Side-chain replacements in a minibinder for an ascorbate-specific PTS IIB component

The target was the ascorbate-specific IIB component of the PTS system from Entomoplasmatales.

Target sequence: MKFVAVCGQGLGSSLIIEMSIRDILISMGRDDIEVEHTNLNSFNNGDPSIDAVICGIDLADSIDFENKIVLNNLLDKEEIEEKLSEFFKENAM

Starting binder sequence: SKSRRELYEEILNLMRELARETRKFPDARSQEEAAAAEWLVEELEEAVRNGDEKMADLFVFLIKLLMKRMINGKLRKIVIKIMKVVKKLL

Modelled complex:
């Protein structure tokens, strides 16, 4: 299972956001989920290996993907945990 | 013993050194790690300047995550020094 964080800005912050999400998933007992990062221009919405996209509100309308986890603050652990839990519940994961 | 501000400044100096040394490796992963280190320096500097200890500690935690992912053995001595300071803050 693979989630992709789509970031619109700087190369350095994208790696850090991926690492933060991965750490949170591990703490939630979901070390089975792989996390990658990319920017909007490199995102391949036709990639069948992608199970969900994680992005900020500012990019949500620009990303054509069904399973989107939309965050207001990509560094907010409590928001990320809440949104991931809601996603797992809605998708029976 | 060192104050928290002195520890933040020590991490910042070590992270600047880490970023400079990592930039010397031409592979895409090393360039990405150097950019991440540089971004964390900028964010931690701002948090420390603003007296925002909660945000400063968030960025120290994110530095810890980056250090755990760095695999280049030539950078190991700097990574160990950074982790020693991280442990005093967290």
């Amino acid at each position: 299972m693979k989630f992709v964080a789509v970031c619109g800005q700087g190369l350095g912050s994208s790696l850090i956001i991926e690492m933060s999400i991965r750490d949170i998933l591990i703490s939630m007992g979901r070390d089975d989920i792989e996390v990658e990062h990319t920017n909007l221009n490199s995102f391949n919405n036709g990639d069948p290996s992608i199970d969900a996209v994680i992005c900020g509100i500012d990019l949500a309308d620009s990303i054509d993907f069904e399973n989107k986890i939309v965050l207001n603050n990509l560094l907010d652990k409590e928001e990320i945990e809440e949104k991931l839990s809601e996603f797992f519940k809605e998708n029976a994961m | 013993s060192k104050s928290r501000r002195e520890l933040y400044e020590e991490i910042l100096n070590l992270m600047r050194e880490l970023a400079r040394e990592t930039r010397k490796f031409p592979d895409a992963r090393s360039q990405e790690e150097a950019a991440a280190a540089e971004w964390l320096v900028e964010e931690l500097e701002e948090a420390v300047r603003n007296g925002d200890e909660k945000m400063a500690d968030l960025f120290v935690f994110l530095i810890k995550l980056l250090m755990k992912r760095m695999i280049n053995g030539k950078l190991r001595k700097i990574v160990i020094k950074i982790m020693k300071v991280v442990k005093k803050l967290l």

All structures and outcomes here were computed by a prediction model, and real binding may differ.

Step 1 made the replacement Ala36→Gly in the binder's second helix, and it scored above the starting design. Alanine had packed against target Gly12 and Ile16, whereas glycine only grazed them. Removing the methyl group may have let the helix settle more comfortably against the target. This variant became the current lead.

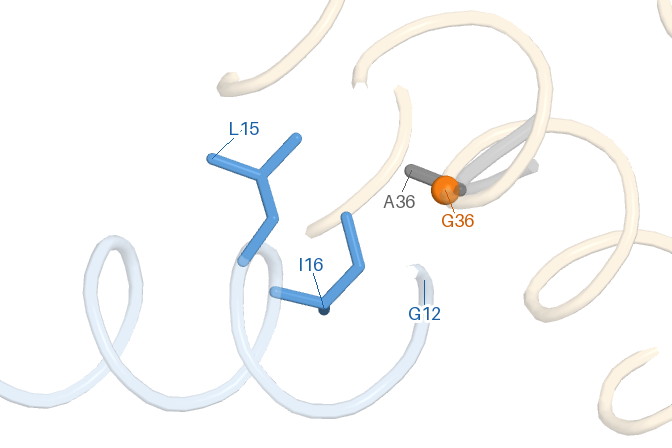
Ala36→Gly beside target Gly12, Leu15 and Ile16, with the old side chain in gray, the new residue in orange and target residues in blue. Only one of the repeated predictions is pictured each time, with dashes for its possible hydrogen bonds; the description keeps to bonds found in a majority of the models.

Step 2, Glu32→Trp in the same helix, scored far below the current lead. Glutamate had lain against target Leu11 and Leu15 and hydrogen-bonded to target His37. Tryptophan touched Leu11 and His37 but gave up the hydrogen bond and the Leu15 contact. Although binder Ala35 now reached target Leu11, the rigid ring seemed a poor substitute for a flexible chain with a polar tip.

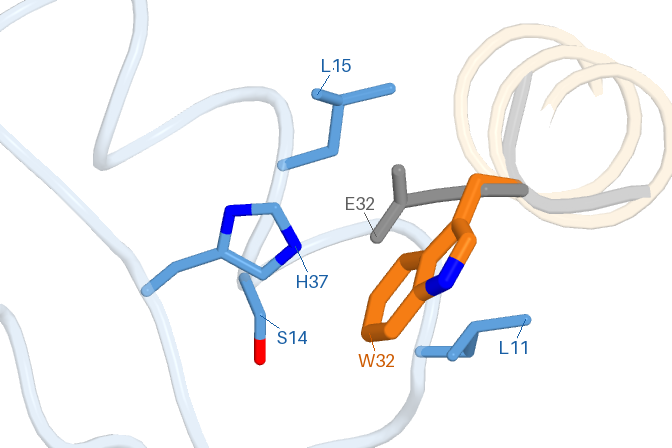
Glu32→Trp with target Leu11, Ser14, Leu15 and His37.

In step 3, Trp39→Thr was computed to be highly unfavorable. The tryptophan, also on the second helix, had covered target Gly12, Ser13 and Ile16, and with threonine the model could not place the binder reliably. The small side chains of Gly12 and Ser13 probably leave a surface that a broad ring can cover and threonine cannot.

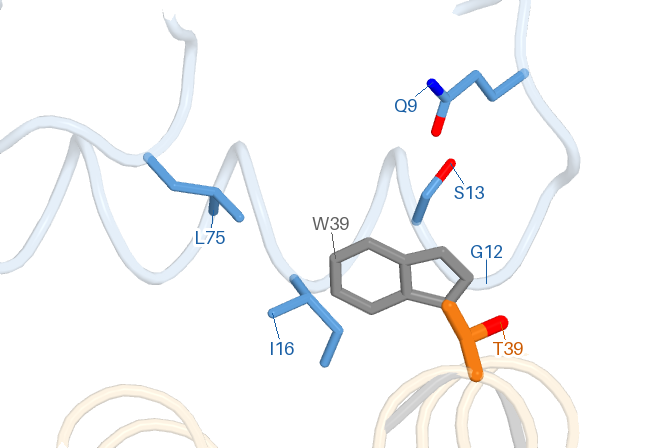
Trp39→Thr, overlaid on the earlier design's pose, with target Gln9, Gly12, Ser13, Ile16 and Leu75.

Step 4 tried Leu66→Ile in the binder's third helix, which was far inferior by the score. Isoleucine kept leucine's contact with target Met19 and added target Ile16, but the neighboring binder Leu65 lost its hold on Met19. Branching close to the backbone may have disturbed the fit, though the contacts hardly explain so large a drop.

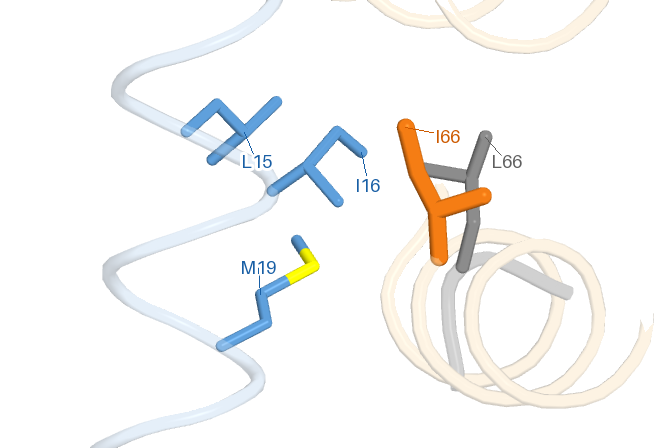
Leu66→Ile with target Leu15, Ile16 and Met19.

Step 5 combined Gly36→Lys/Leu62→Phe/Leu65→Met and scored far below the current lead. No dependable arrangement of the complex emerged. On the third helix, Leu62 had rested on target Ile16 and Ser20, and Leu65 on target Met19 and Asp23. A long, charged lysine in glycine's place could well have crowded the interface, but the three replacements could not be judged separately.

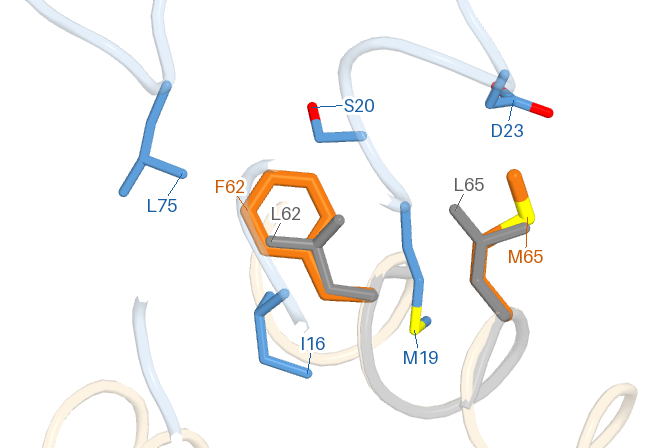
Leu62→Phe/Leu65→Met, overlaid on the earlier design's pose, with target Ile16, Met19, Ser20, Asp23 and Leu75.

With Phe61→Tyr in step 6, the score was essentially unchanged. This third-helix phenylalanine had packed against target Asp23, and tyrosine hydrogen-bonded to it instead. The new bond may have done no more than repay the cost of taking both polar groups out of water. The current lead was kept.

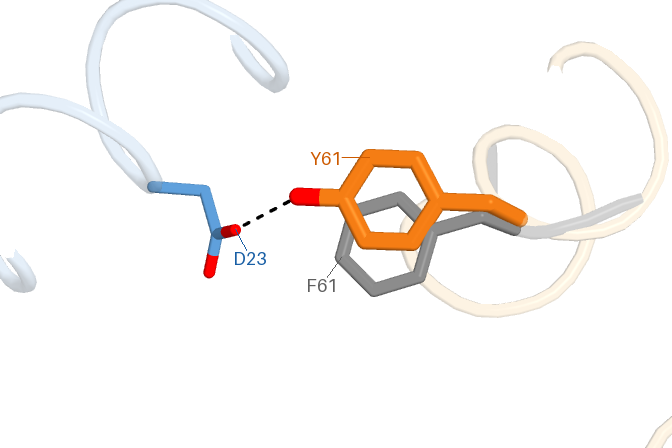
Phe61→Tyr with target Asp23.

Step 7, Met55→Lys/Leu62→Trp/Leu65→Lys, was computed to be strongly unfavorable. Third-helix position 55 had no lasting contact with the target before or after. Trp62 added target Met19 and Leu75 to the residues leucine had touched, and Lys65 traded leucine's packing for a salt bridge with target Asp23. Meanwhile binder Glu32 came away from target Leu11, and binder Leu66 from target Met19. The added bulk and charge may together have displaced useful nonpolar packing.

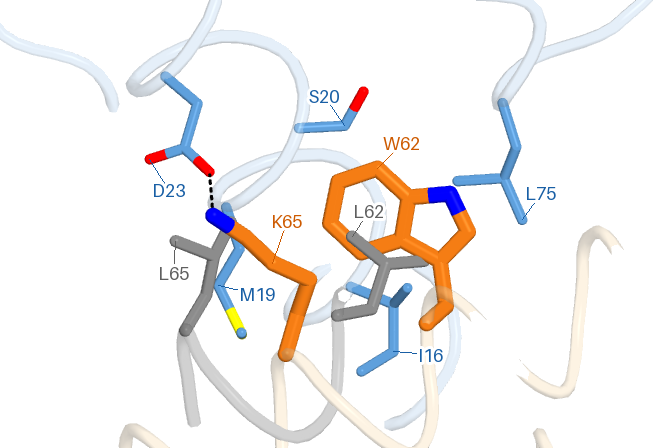
Leu62→Trp/Leu65→Lys with target Ile16, Met19, Ser20, Asp23 and Leu75.

Step 8 introduced Leu40→Ile/Leu62→Lys/Leu66→His, and the variant fell far below the current lead in score. Its position on the target was uncertain. Leu40 on the second helix and Leu62 had both touched target Ile16, while Leu66 had touched target Met19. Bringing two polar side chains to this greasy patch was a plausible cause, although no single replacement could be blamed.

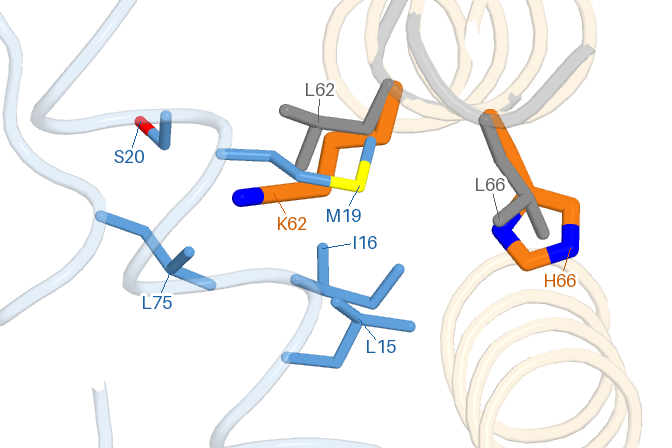
Leu62→Lys/Leu66→His, overlaid on the earlier design's pose, with target Leu15, Ile16, Met19, Ser20 and Leu75.

In step 9, Trp39→Phe/Phe61→Trp/Leu62→Gln was superior by the score. Phe39 still covered target Gly12, Ser13 and Ile16, and also reached target Leu75, which binder Phe59 no longer touched. Trp61 spread across target Ser20, Asp23, Ile24 and Lys77, where phenylalanine had met only Asp23. Gln62 stayed against target Ile16 while hydrogen-bonding to target Ser20 and the backbone of Leu75. Its amide appeared to suit this border between nonpolar and polar surface. The gain belonged to the three replacements as a set, and all were carried forward in the current lead.

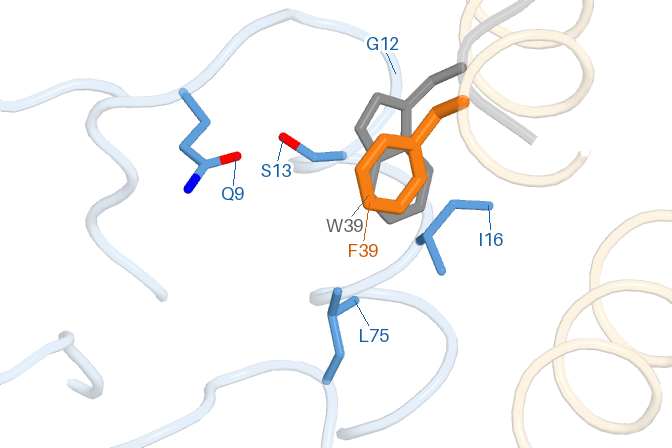
Trp39→Phe with target Gln9, Gly12, Ser13, Ile16 and Leu75.

Step 10, Glu32→Lys/Gly36→Ala/Phe39→Leu, scored far below the current lead. Lys32 kept the packing on target Leu11 and Leu15 without the hydrogen bond to target His37. Ala36 pressed on target Gly12 and Ile16 again, and Leu39 retained target Ser13 and Ile16 but lost Gly12 and Leu75. Binder Trp61 gained a hydrogen bond to target Asp23, while binder Gln62 lost its bond to the target backbone. These distant changes suggested that the binder had shifted slightly.

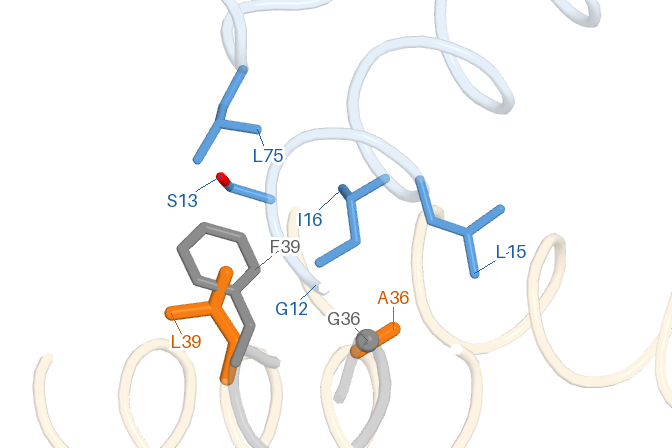
Gly36→Ala/Phe39→Leu with target Gly12, Ser13, Leu15, Ile16 and Leu75.

Gln62→Arg, in step 11, was inferior by the score. Arginine preserved glutamine's contact with target Ile16 and both hydrogen bonds, and it also packed on target Leu75. Elsewhere, binder Phe59 regained target Leu75, binder Trp61 hydrogen-bonded to target Asp23, and binder Arg69 moved away from the like charge of target Arg22. These contacts did not explain the decline. One possibility was the cost of partly burying a charge where a neutral amide had served.

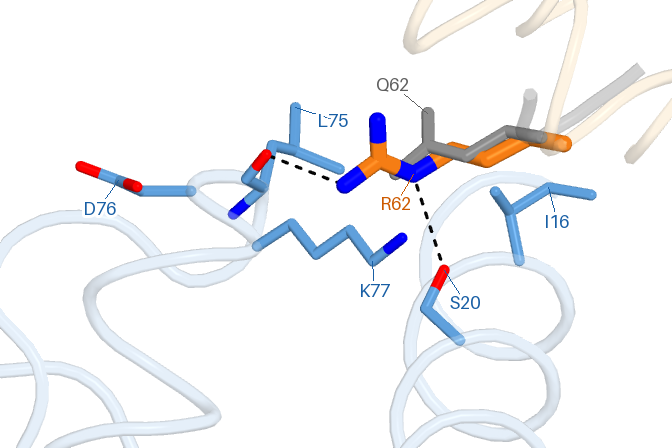
Gln62→Arg with target Ile16, Ser20, Leu75, Asp76 and Lys77.

Step 12 made Phe39→Leu alone, and it was computed to be very unfavorable. Phenylalanine had spanned target Gly12, Ser13, Ile16 and Leu75, and with leucine the model settled on no trustworthy complex. Taken with the threonine result, this suggested that the site needed the flat face of an aromatic ring, beyond mere hydrophobicity.

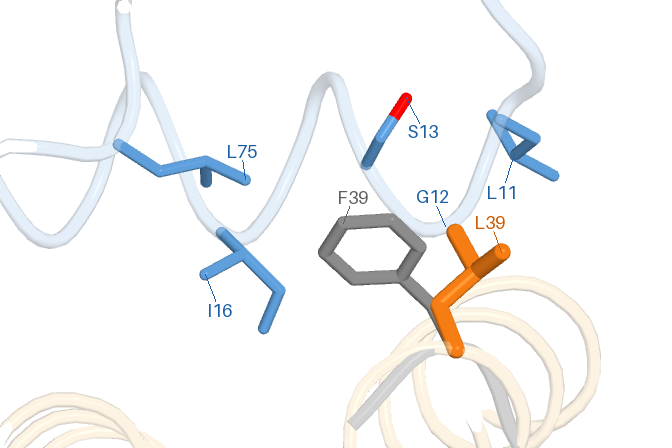
Phe39→Leu, overlaid on the earlier design's pose, with target Leu11, Gly12, Ser13, Ile16 and Leu75.

For step 13, Gly36→Ser/Phe39→Ser/Gln62→Tyr, the score lay far below that of the current lead. Again the binder could not be placed with confidence. The variant put a side chain back near target Gly12, removed the ring at 39 and took away the amide that had bonded to target Ser20 and Leu75. Losing the ring might have been enough, leaving the other two effects unknown.

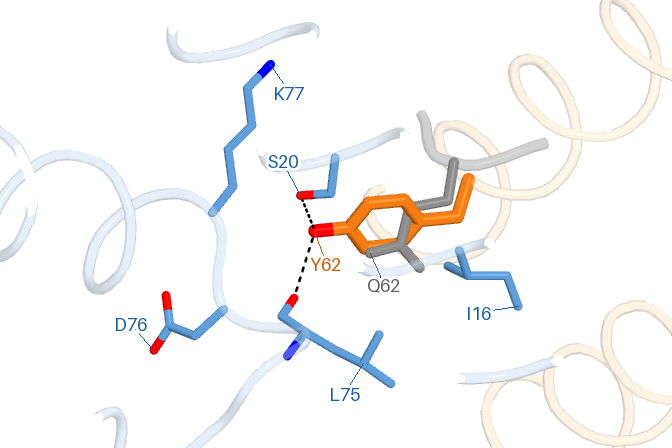
Gln62→Tyr with target Ile16, Ser20, Leu75, Asp76 and Lys77.

Step 14 tested Trp61→Tyr, which proved far inferior by the score. Tyrosine hydrogen-bonded to target Asp23 and touched target Lys77, but no longer covered target Ser20 or Ile24. Binder Phe59 returned to target Leu75 without making up the difference. Since tyrosine had roughly matched phenylalanine in step 6, the larger double ring of tryptophan seemed to offer coverage that single rings could not.

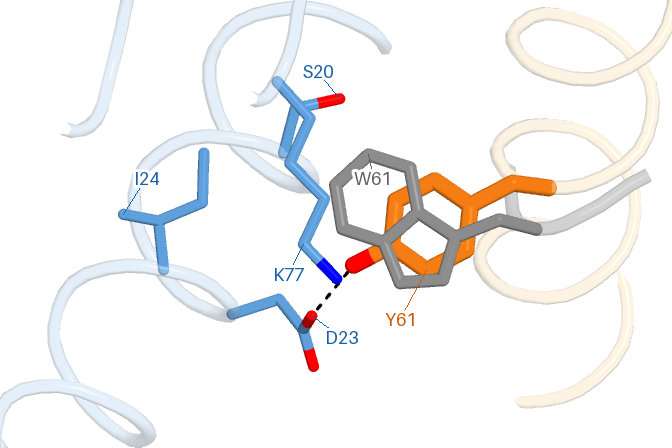
Trp61→Tyr with target Ser20, Asp23, Ile24 and Lys77.

In step 15, Trp61→Gln also scored far below the current lead. The model gave no reliable docking arrangement. Glutamine can form hydrogen bonds, but it presumably lacked the area to replace tryptophan across target Ser20, Asp23, Ile24 and Lys77.

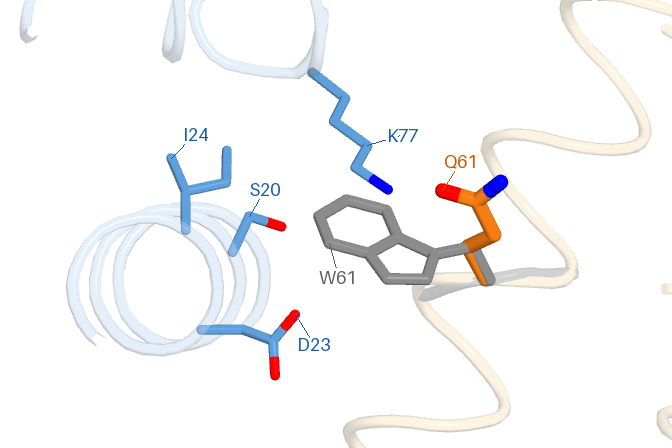
Trp61→Gln, overlaid on the earlier design's pose, with target Ser20, Asp23, Ile24 and Lys77.

Step 16, Leu58→Asn in the third helix, was computed to be favorable. Leucine had leaned on target Lys77, whereas asparagine hydrogen-bonded to the backbone of target Leu75 and Lys77. Binder Phe59 also recovered its packing on Leu75. A short amide probably suited the exposed peptide groups of this part of the target better than a hydrocarbon did. The replacement was kept.

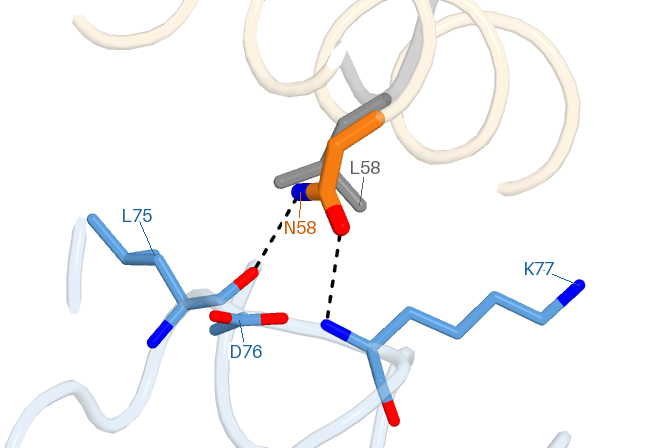
Leu58→Asn with target Leu75, Asp76 and Lys77.

This variant was the best overall. It carried Ala36→Gly/Trp39→Phe/Leu58→Asn/Phe61→Trp/Leu62→Gln, scored far above the starting design and had a confidently predicted interface.

Final binder sequence: SKSRRELYEEILNLMRELARETRKFPDARSQEEAAGAEFLVEELEEAVRNGDEKMADNFVWQIKLLMKRMINGKLRKIVIKIMKVVKKLL

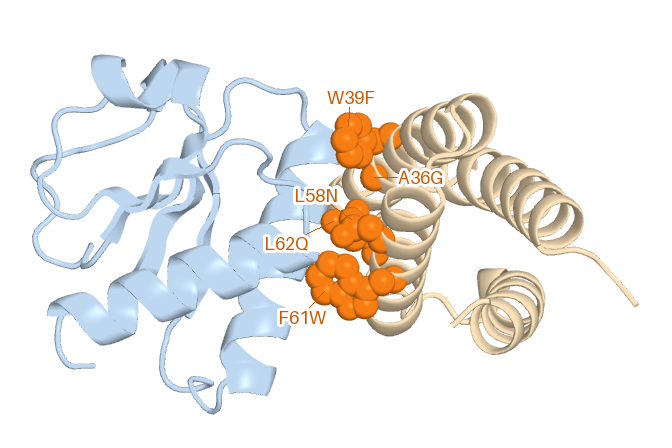
The final complex, with the target in pale blue, the binder in pale orange and side chains that differ from the start as orange spheres.

The predictions favored a binder that covered the target's helical face from Leu11 to Ile24 and hydrogen-bonded to the backbone around target Leu75. On the binder's second helix, they favored glycine at 36 and an aromatic ring at 39, over target Gly12, Ser13 and Ile16. Glutamate was preferred to tryptophan at 32, although in the final model it packed on target Leu11 and Leu15 without its earlier bond to His37.

On the third helix, they favored tryptophan at 61 and neutral amides at 58 and 62, with Asn58 bonding to the target backbone and Gln62 to both that backbone and target Ser20. Nonpolar binder residues completed the interface: Leu40 on target Ile16, Phe59 on target Leu75, and Leu65 and Leu66 on target Met19. Binder Lys54 formed a salt bridge with target Glu78, though its value was untested.

The predictions argued against losing the ring at 39, shrinking the side chain at 61, or placing arginine at 62 or isoleucine at 66. Larger residues at 36 and polar ones at 65 or 66 also fared poorly, although that evidence came mostly from combined replacements. Extra contacts alone did not ensure better predicted binding, which appeared to depend on rings that fitted the surface and amides that met polar partners.